The starting design was a 90-residue minibinder that laid a strand, a helix and nearby loops against its target, a restriction endonuclease from Bacillales.

The target's sequence: MKLFTYNHHLGAQAIPDNVLQPLIESSETIQFKIKKGCAPSLRETIKRQIQLQGWSEEIKVDKSNKITITSMKDNVGLCLQTGNVGRFYADMLKLQTLYLNGKIDSGIVIIPTNNAAKIMGGNLANYERFIRELDLYKKIITIPIHVIGIEE

The starting binder's sequence: MSDTLNVRATATVADAAGRERVPLTLKRIRLEGPFLVFETEDGNVLAVRVGRSTASARRFLRRLLRQFRSMSPSDRRELRRLLRLARRAR

This is the structural model for those sequences.
């Protein structure tokens, strides 16, 4: 898939090379057709690929309330966002909470580009909006994040 | 005693897209519990965990600090003091 990257608070520098490099390379090799309603298939394709690299199953942010992020590897939290635009604010807060609690040192967000999101469906979260709003909240969301926009 | 160091130190870092290297100028470093908080002139806030940090977090901090070469000896001494305090916060 085609990748677009953005560094929030020097995001890539905060991620171990042996965690980030394989993720970038494998994501670039994924062949996936973006079409209406593909979000579940896209999510499963990416989740399977990262599990091959030793990324975990879902990680609880809070045990009592079933609040989770997609995965973790070596103190790097990962959120895969294929849902509606409102859900990416929770990704920011979840990563920040894990960071303040010492569970992670950095984050990765994988999210469709605007072009991909428009094909996939209505009102989906997108890379260009996410990085713009992340920059708006840069004094509140202080965890280093590497953001990966994906499209066909 | 101050939990804040007012500083002017410049590094060259990768831009947000990772395509070119751009200047990053600090204006303040402050202690916040186990964190050192780096405030830049362009309004960025970079909070780096020092207390109970992992090996990768310590590598990131060392890499970051090497990039700020223009810091005065007195500012470096004060930064080392803040680092010691942050390490002991946890």
């Amino acid at each position: 898939m085609k990748l677009f990257t953005y560094n929030h608070h020097l995001g890539a520098q905060a991620i171990p090379d042996n965690v980030l490099q394989p993720l970038i390379e494998s994501s670039e090799t994924i062949q996936f057709k973006i079409k209406k309603g593909c979000a579940p298939s896209l999510r499963e394709t990416i989740k399977r690929q990262i599990q091959l690299q030793g990324w975990s199953e879902e990680i609880k942010v809070d045990k009592s309330n079933k609040i989770t992020i997609t995965s973790m590897k070596d103190n790097v939290g990962l959120c895969l966002q294929t849902g509606n635009v409102g859900r990416f604010y929770a990704d920011m807060l979840k990563l920040q909470t894990l960071y303040l609690n010492g569970k992670i040192d950095s984050g990765i967000v994988i999210i469709p580009t605007n072009n991909a999101a428009k094909i996939m469906g209505g009102n989906l979260a997108n890379y260009e909006r996410f990085i713009r709003e992340l920059d708006l909240y840069k004094k509140i969301i202080t965890i280093p994040i590497h953001v990966i926009g994906i499209e066909e | 005693m101050s939990d804040t160091l007012n500083v002017r130190a410049t590094a060259t870092v990768a831009d947000a897209a990772g395509r070119e290297r751009v200047p990053l100028t600090l204006k303040r470093i402050r202690l916040e519990g186990p964190f050192l908080v780096f405030e830049t002139e362009d309004g960025n806030v970079l909070a780096v965990r020092v207390g109970r940090s992992t090996a990768s977090a310590r590598r990131f901090l060392r890499r970051l600090l090497r990039q700020f070469r223009s810091m005065s000896p007195s500012d470096r001494r004060e930064l080392r003091r803040l680092l010691r305090l942050a390490r002991r916060a946890r």

Every structure and every change in binding here was computed by a model, and none was measured.

The binder's fifth strand hydrogen-bonded to target His9, Tyr99 and Leu100, with binder Phe35 resting on the latter two. Its first helix lay against target Leu10, Gln13, Ala14 and Pro16, and a loop paired backbone to backbone with target Asn7. Each trial mutated the best design so far, which I'll call the template.

The first trial put leucine in place of Ala47, glutamate in place of Phe60 and isoleucine in place of Leu64. Ala47's backbone had bonded to target Tyr99, Phe60 had covered target Leu10, Gln13 and Ala14, and Leu64 had grazed that same leucine. The result was a poorer predicted binder. It could not be placed reliably, perhaps because a charge had replaced a ring on a largely nonpolar patch.

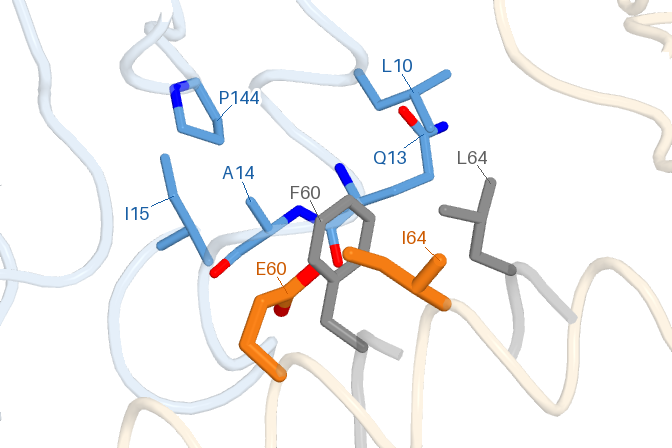
Glutamate in place of Phe60 and isoleucine in place of Leu64 near target Leu10, Gln13 and Ala14, with old side chains gray, new ones orange and target residues blue. Throughout, dashed lines are the polar contacts of just the one model drawn; the text follows the consensus of the predictions, so the two can differ.

Next came serine in place of Ala16, tyrosine in place of Val45 and lysine in place of Ala57. On the target, Ala16 had met Tyr6 and Asn7, Val45 had met His9, Lys139 and Thr142, and Ala57 had touched Asp105. This too was a poorer predicted binder. Its position was uncertain, and the larger side chains may have crowded the interface.

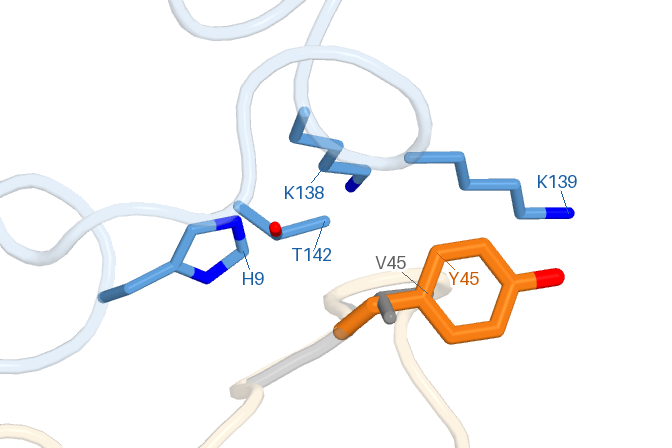
Tyrosine in place of Val45, overlaid on the template near target His9, Lys139 and Thr142.

The third trial had leucine in place of Ala16, serine in place of Leu46 and threonine in place of Ala47, residues that had contacted target Tyr6, His9 and Tyr99 respectively. Again a poorer predicted binder emerged. With no dependable arrangement of the complex, contacts could not say why.

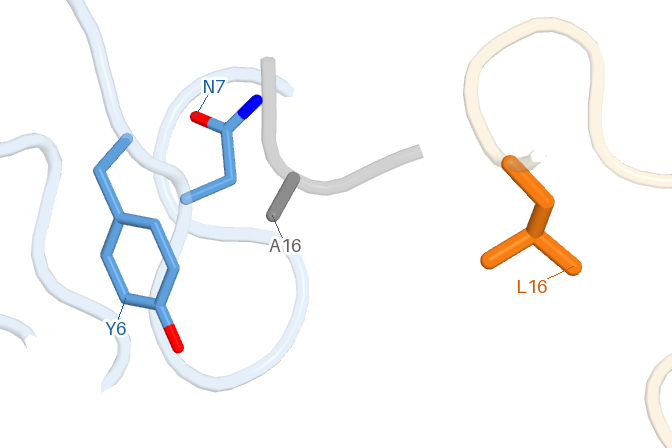
Leucine in place of Ala16, overlaid on the template near target Tyr6 and Asn7.

Then came glycine in place of Ala17, glutamate in place of Asp42 and glycine in place of Ala47. The first two had brushed target Thr5 and Lys138, while Ala47 had bonded to target Tyr99. The variant was neither a better nor a poorer predicted binder, so the template stayed. Gly47 kept the bond, presumably because a backbone interaction needs no side chain.

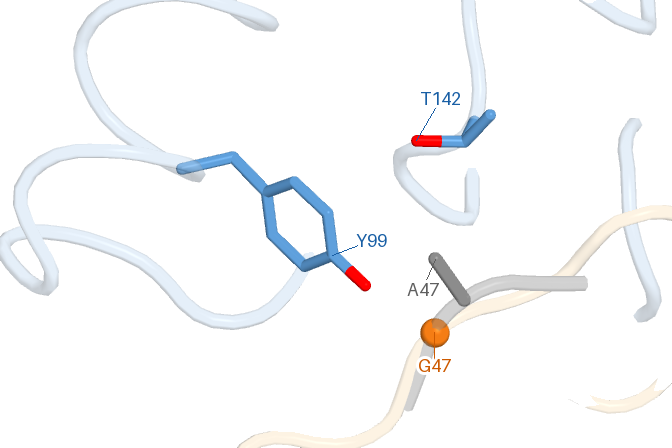
Glycine in place of Ala47, beside target Tyr99 and Thr142.

The fifth trial put proline in place of Ala14, isoleucine in place of Val45 and phenylalanine in place of Arg63. Binder Ala14 had skimmed target Gln13, Arg63 had bonded to that glutamine's backbone, and Val45 had met target His9, Lys139 and Thr142. Together they gave a better predicted binder, which became the template. Phe63 now lay against Gln13, Ile45 kept the His9 and Lys139 contacts, and Pro14 touched the target only lightly. Added nonpolar packing may have helped, though no single mutation could be credited.

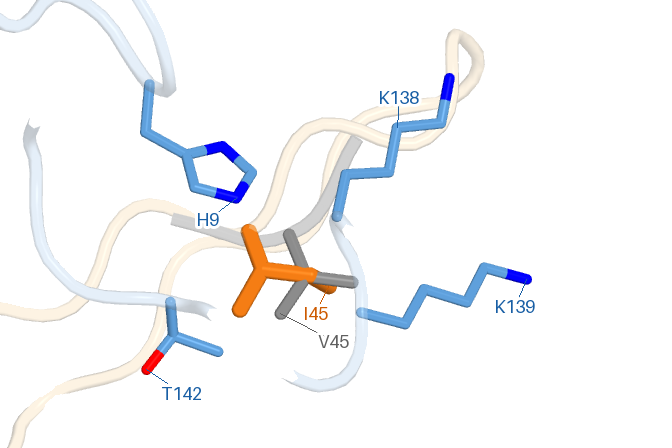
Isoleucine in place of Val45, among target His9, Lys138, Lys139 and Thr142.

Into that template went methionine in place of Arg49, glutamate in place of Ala57 and lysine in place of Phe60. Arg49 had bonded to the backbone of target Leu100, Ala57 had sat near target Asp105, and Phe60 had covered the patch around target Leu10. This was a far poorer predicted binder, with no trustworthy placement. A lost bond, repulsion between acids and a charge on the patch were all plausible causes.

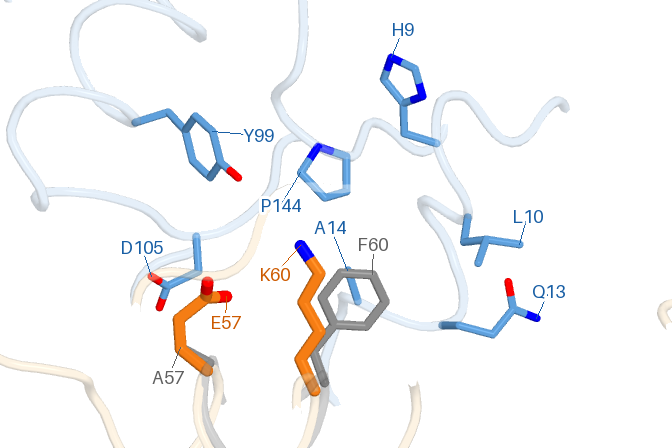
Lysine in place of Phe60 and glutamate in place of Ala57, overlaid on the template near target Leu10, Gln13 and Asp105.

The seventh trial tested serine in place of Ala47, which had reached target Tyr99 through its backbone. Out came a far better predicted binder, and the new template. Serine kept the backbone bond and added a side-chain hydrogen bond to the same tyrosine. Its hydroxyl probably suited the spot by offering a polar partner with little bulk.

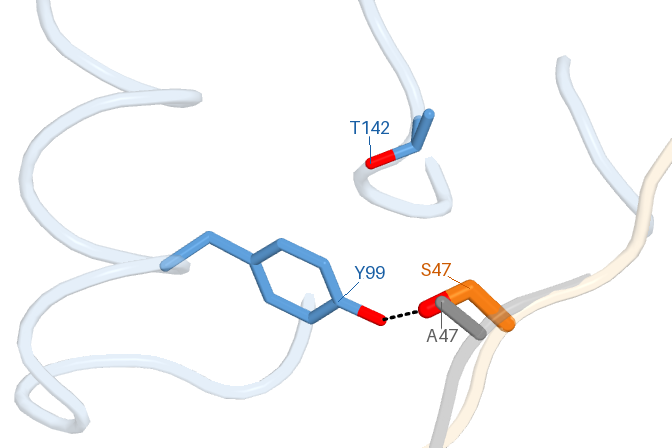
Serine in place of Ala47, beside target Tyr99 and Thr142.

Leucine in place of Pro14 changed a residue that now rested on target Gln13. As a predicted binder it was about equal, and it was not kept. Leu14's backbone bonded to Gln13, while binder Ala16 traded its bonding with target Asn7 for target Thr5. Gains and losses may have cancelled.

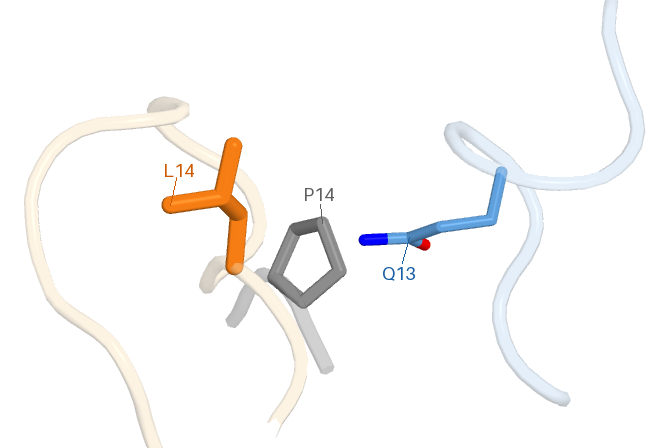
Leucine in place of Pro14 near target Gln13, with the old binder overlaid on the new pose.

The ninth trial put isoleucine in place of Pro23, a second-strand residue with no lasting target contact. It made a far poorer predicted binder that could not be positioned with confidence. Contacts did not explain this; the proline may have supported the binder's own shape.

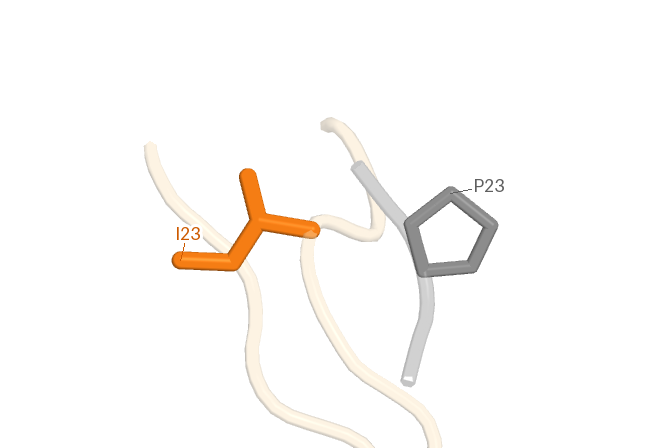
Isoleucine in place of Pro23, with no target residue close enough to draw.

Next was histidine in place of Ser47, the partner of target Tyr99. Against the template, it was a poorer predicted binder. Histidine still hydrogen-bonded to Tyr99 and also pressed on it and on target Thr142, but binder Ile45 lost its contact with that threonine. The ring may have crowded its neighbor, suggesting that size mattered here as well as bonding.

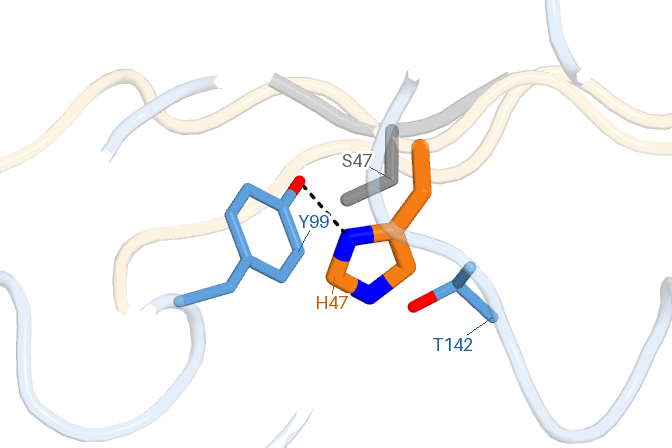
Histidine in place of Ser47, beside target Tyr99 and Thr142.

The eleventh trial combined proline in place of Ala17, alanine in place of Leu31 and valine in place of Leu83. Ala17 had grazed target Thr5, and neither leucine had consistently met the target. The combination proved a poorer predicted binder. Pro17 reached target Gln13, and binder Asp15 bonded to target Asn7, but binder Ala16 let go of target Tyr6 and Asn7. Either the shifted loop or looser packing within the binder could have been responsible.

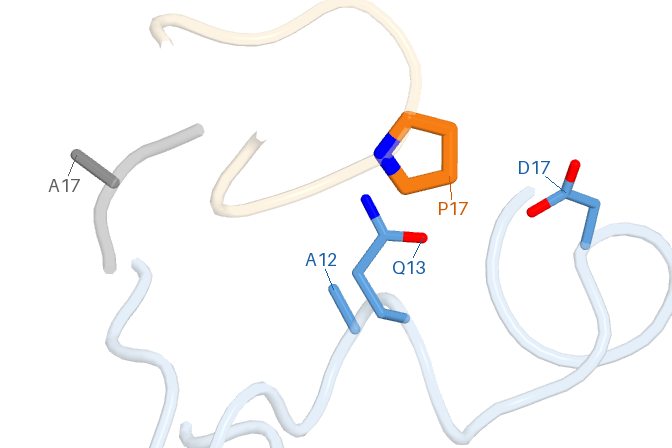
Proline in place of Ala17 near target Ala12, Gln13 and Asp17, with the old binder overlaid on the new pose.

Then came arginine in place of Gly43, aspartate in place of Arg49 and valine in place of Ser56. Gly43 had skimmed target Lys139, Arg49 had bonded to target Leu100, and Ser56 had touched target Pro16 and bonded to target Asp105. A far poorer predicted binder resulted, with no reliable pose. Aspartate and valine side chains cannot normally donate those hydrogen bonds, which may have contributed.

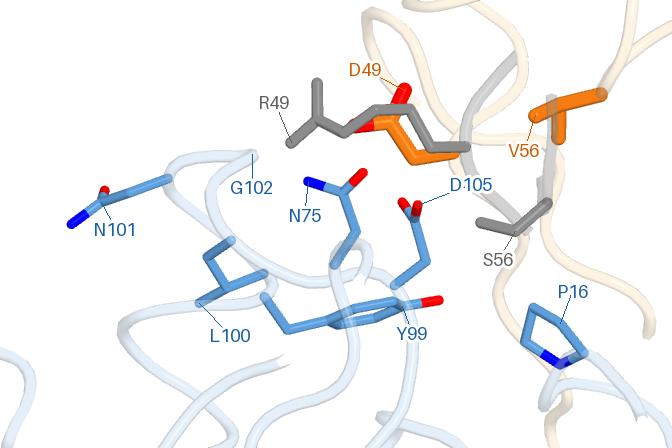
Valine in place of Ser56 and aspartate in place of Arg49, overlaid on the template near target Pro16, Leu100 and Asp105.

The thirteenth trial put isoleucine in place of Asp15, a loop residue in faint contact with target Asn7. That alone made a far poorer predicted binder. The faint contact remained, but binder Ala16 lost its backbone pairing with Asn7. A branched, nonpolar residue may have distorted the loop, although the eighth trial had lost this pairing harmlessly when a bond to target Thr5 replaced it.

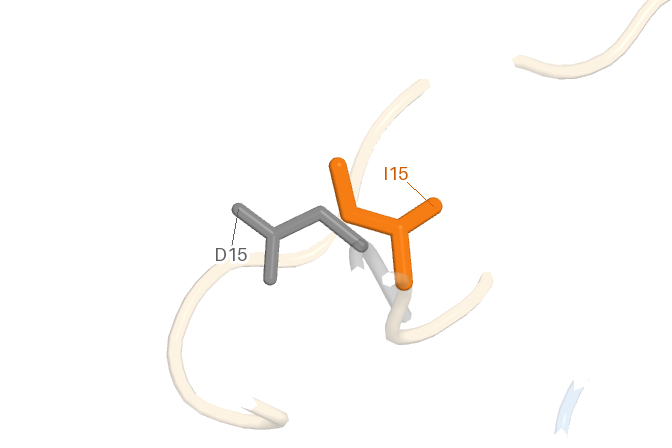
Isoleucine in place of Asp15, with no target residue close enough to draw.

Threonine in place of Ala16, alanine in place of Ser56 and leucine in place of Phe63 followed. On the target, Ala16 had met Tyr6 and Asn7, Ser56 had met Pro16 and Asp105, and Phe63 had covered Gln13. The variant was a far poorer predicted binder. Thr16 preserved the loop's contacts, but Ala56 lacked the Asp105 bond and Leu63 scarcely reached Gln13, so the helix mutations were plausible, though unproven, causes.

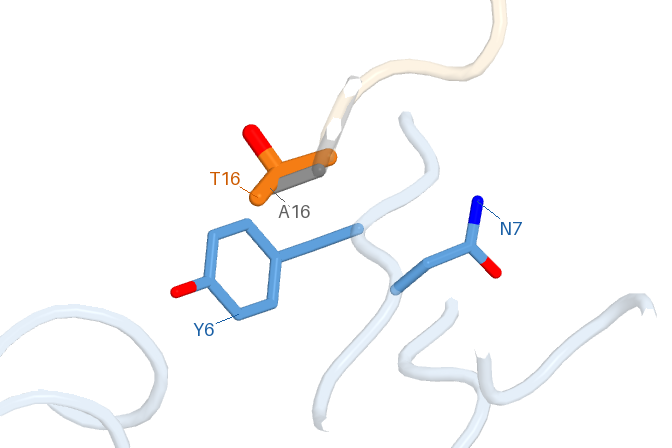
Threonine in place of Ala16, beside target Tyr6 and Asn7.

The fifteenth trial put valine in place of Ala16, leucine in place of Phe60 and phenylalanine in place of Leu64. Ala16 had paired with target Asn7, Phe60 had spanned target Leu10, Gln13, Ala14 and Pro144, and Leu64 had brushed Leu10. This was also a far poorer predicted binder. Val16 touched Asn7 without bonding, and Leu60 retained only target Ala14. Phe64 settled on Leu10, apparently without making up for the losses.

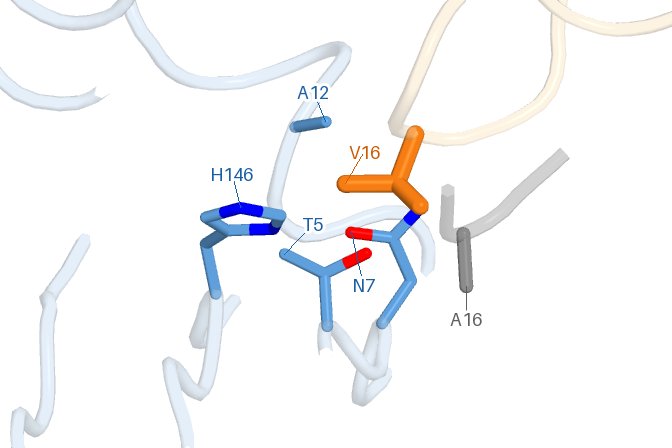
Valine in place of Ala16 near target Thr5, Asn7, Ala12 and His146, with the old binder overlaid on the new pose.

The best design was therefore the one from the seventh trial, carrying Pro14, Ile45, Ser47 and Phe63. It was a far better predicted binder than the start, with a confidently modelled interface.

Its sequence: MSDTLNVRATATVPDAAGRERVPLTLKRIRLEGPFLVFETEDGNILSVRVGRSTASARRFLRFLLRQFRSMSPSDRRELRRLLRLARRAR

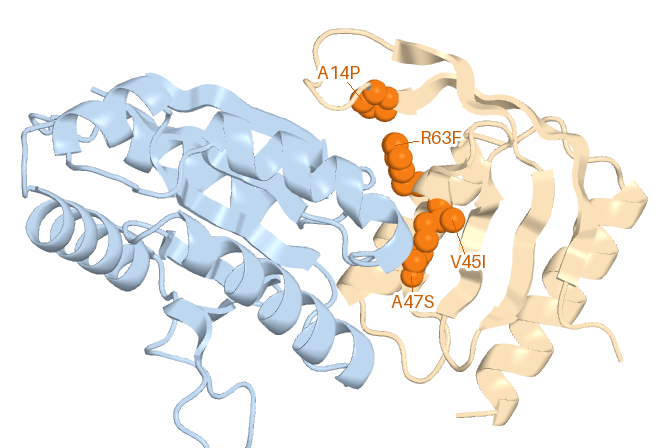
The final complex, with the target pale blue, the binder pale orange and side chains that differ from the start as orange spheres.

So what did this target want? Along the binder's fifth strand, the predictions favored nonpolar Ile45 and Leu46 by target His9, a donor such as Arg49 for the backbone of target Leu100 and, most clearly, a small hydroxyl at position 47 for target Tyr99. On the helix, they favored Ser56 for target Asp105 and aromatic rings at 60 and 63 over the target's Leu10 and Gln13 patch, though these were tested only in combinations. They also favored keeping binder Asp15, Ala16 and Pro23, even where direct contact was slight or absent. The choices to avoid, by the same predictions, were bulk at 47, isoleucine at 15 or 23 and, more tentatively, charge at 60 or larger residues at 16.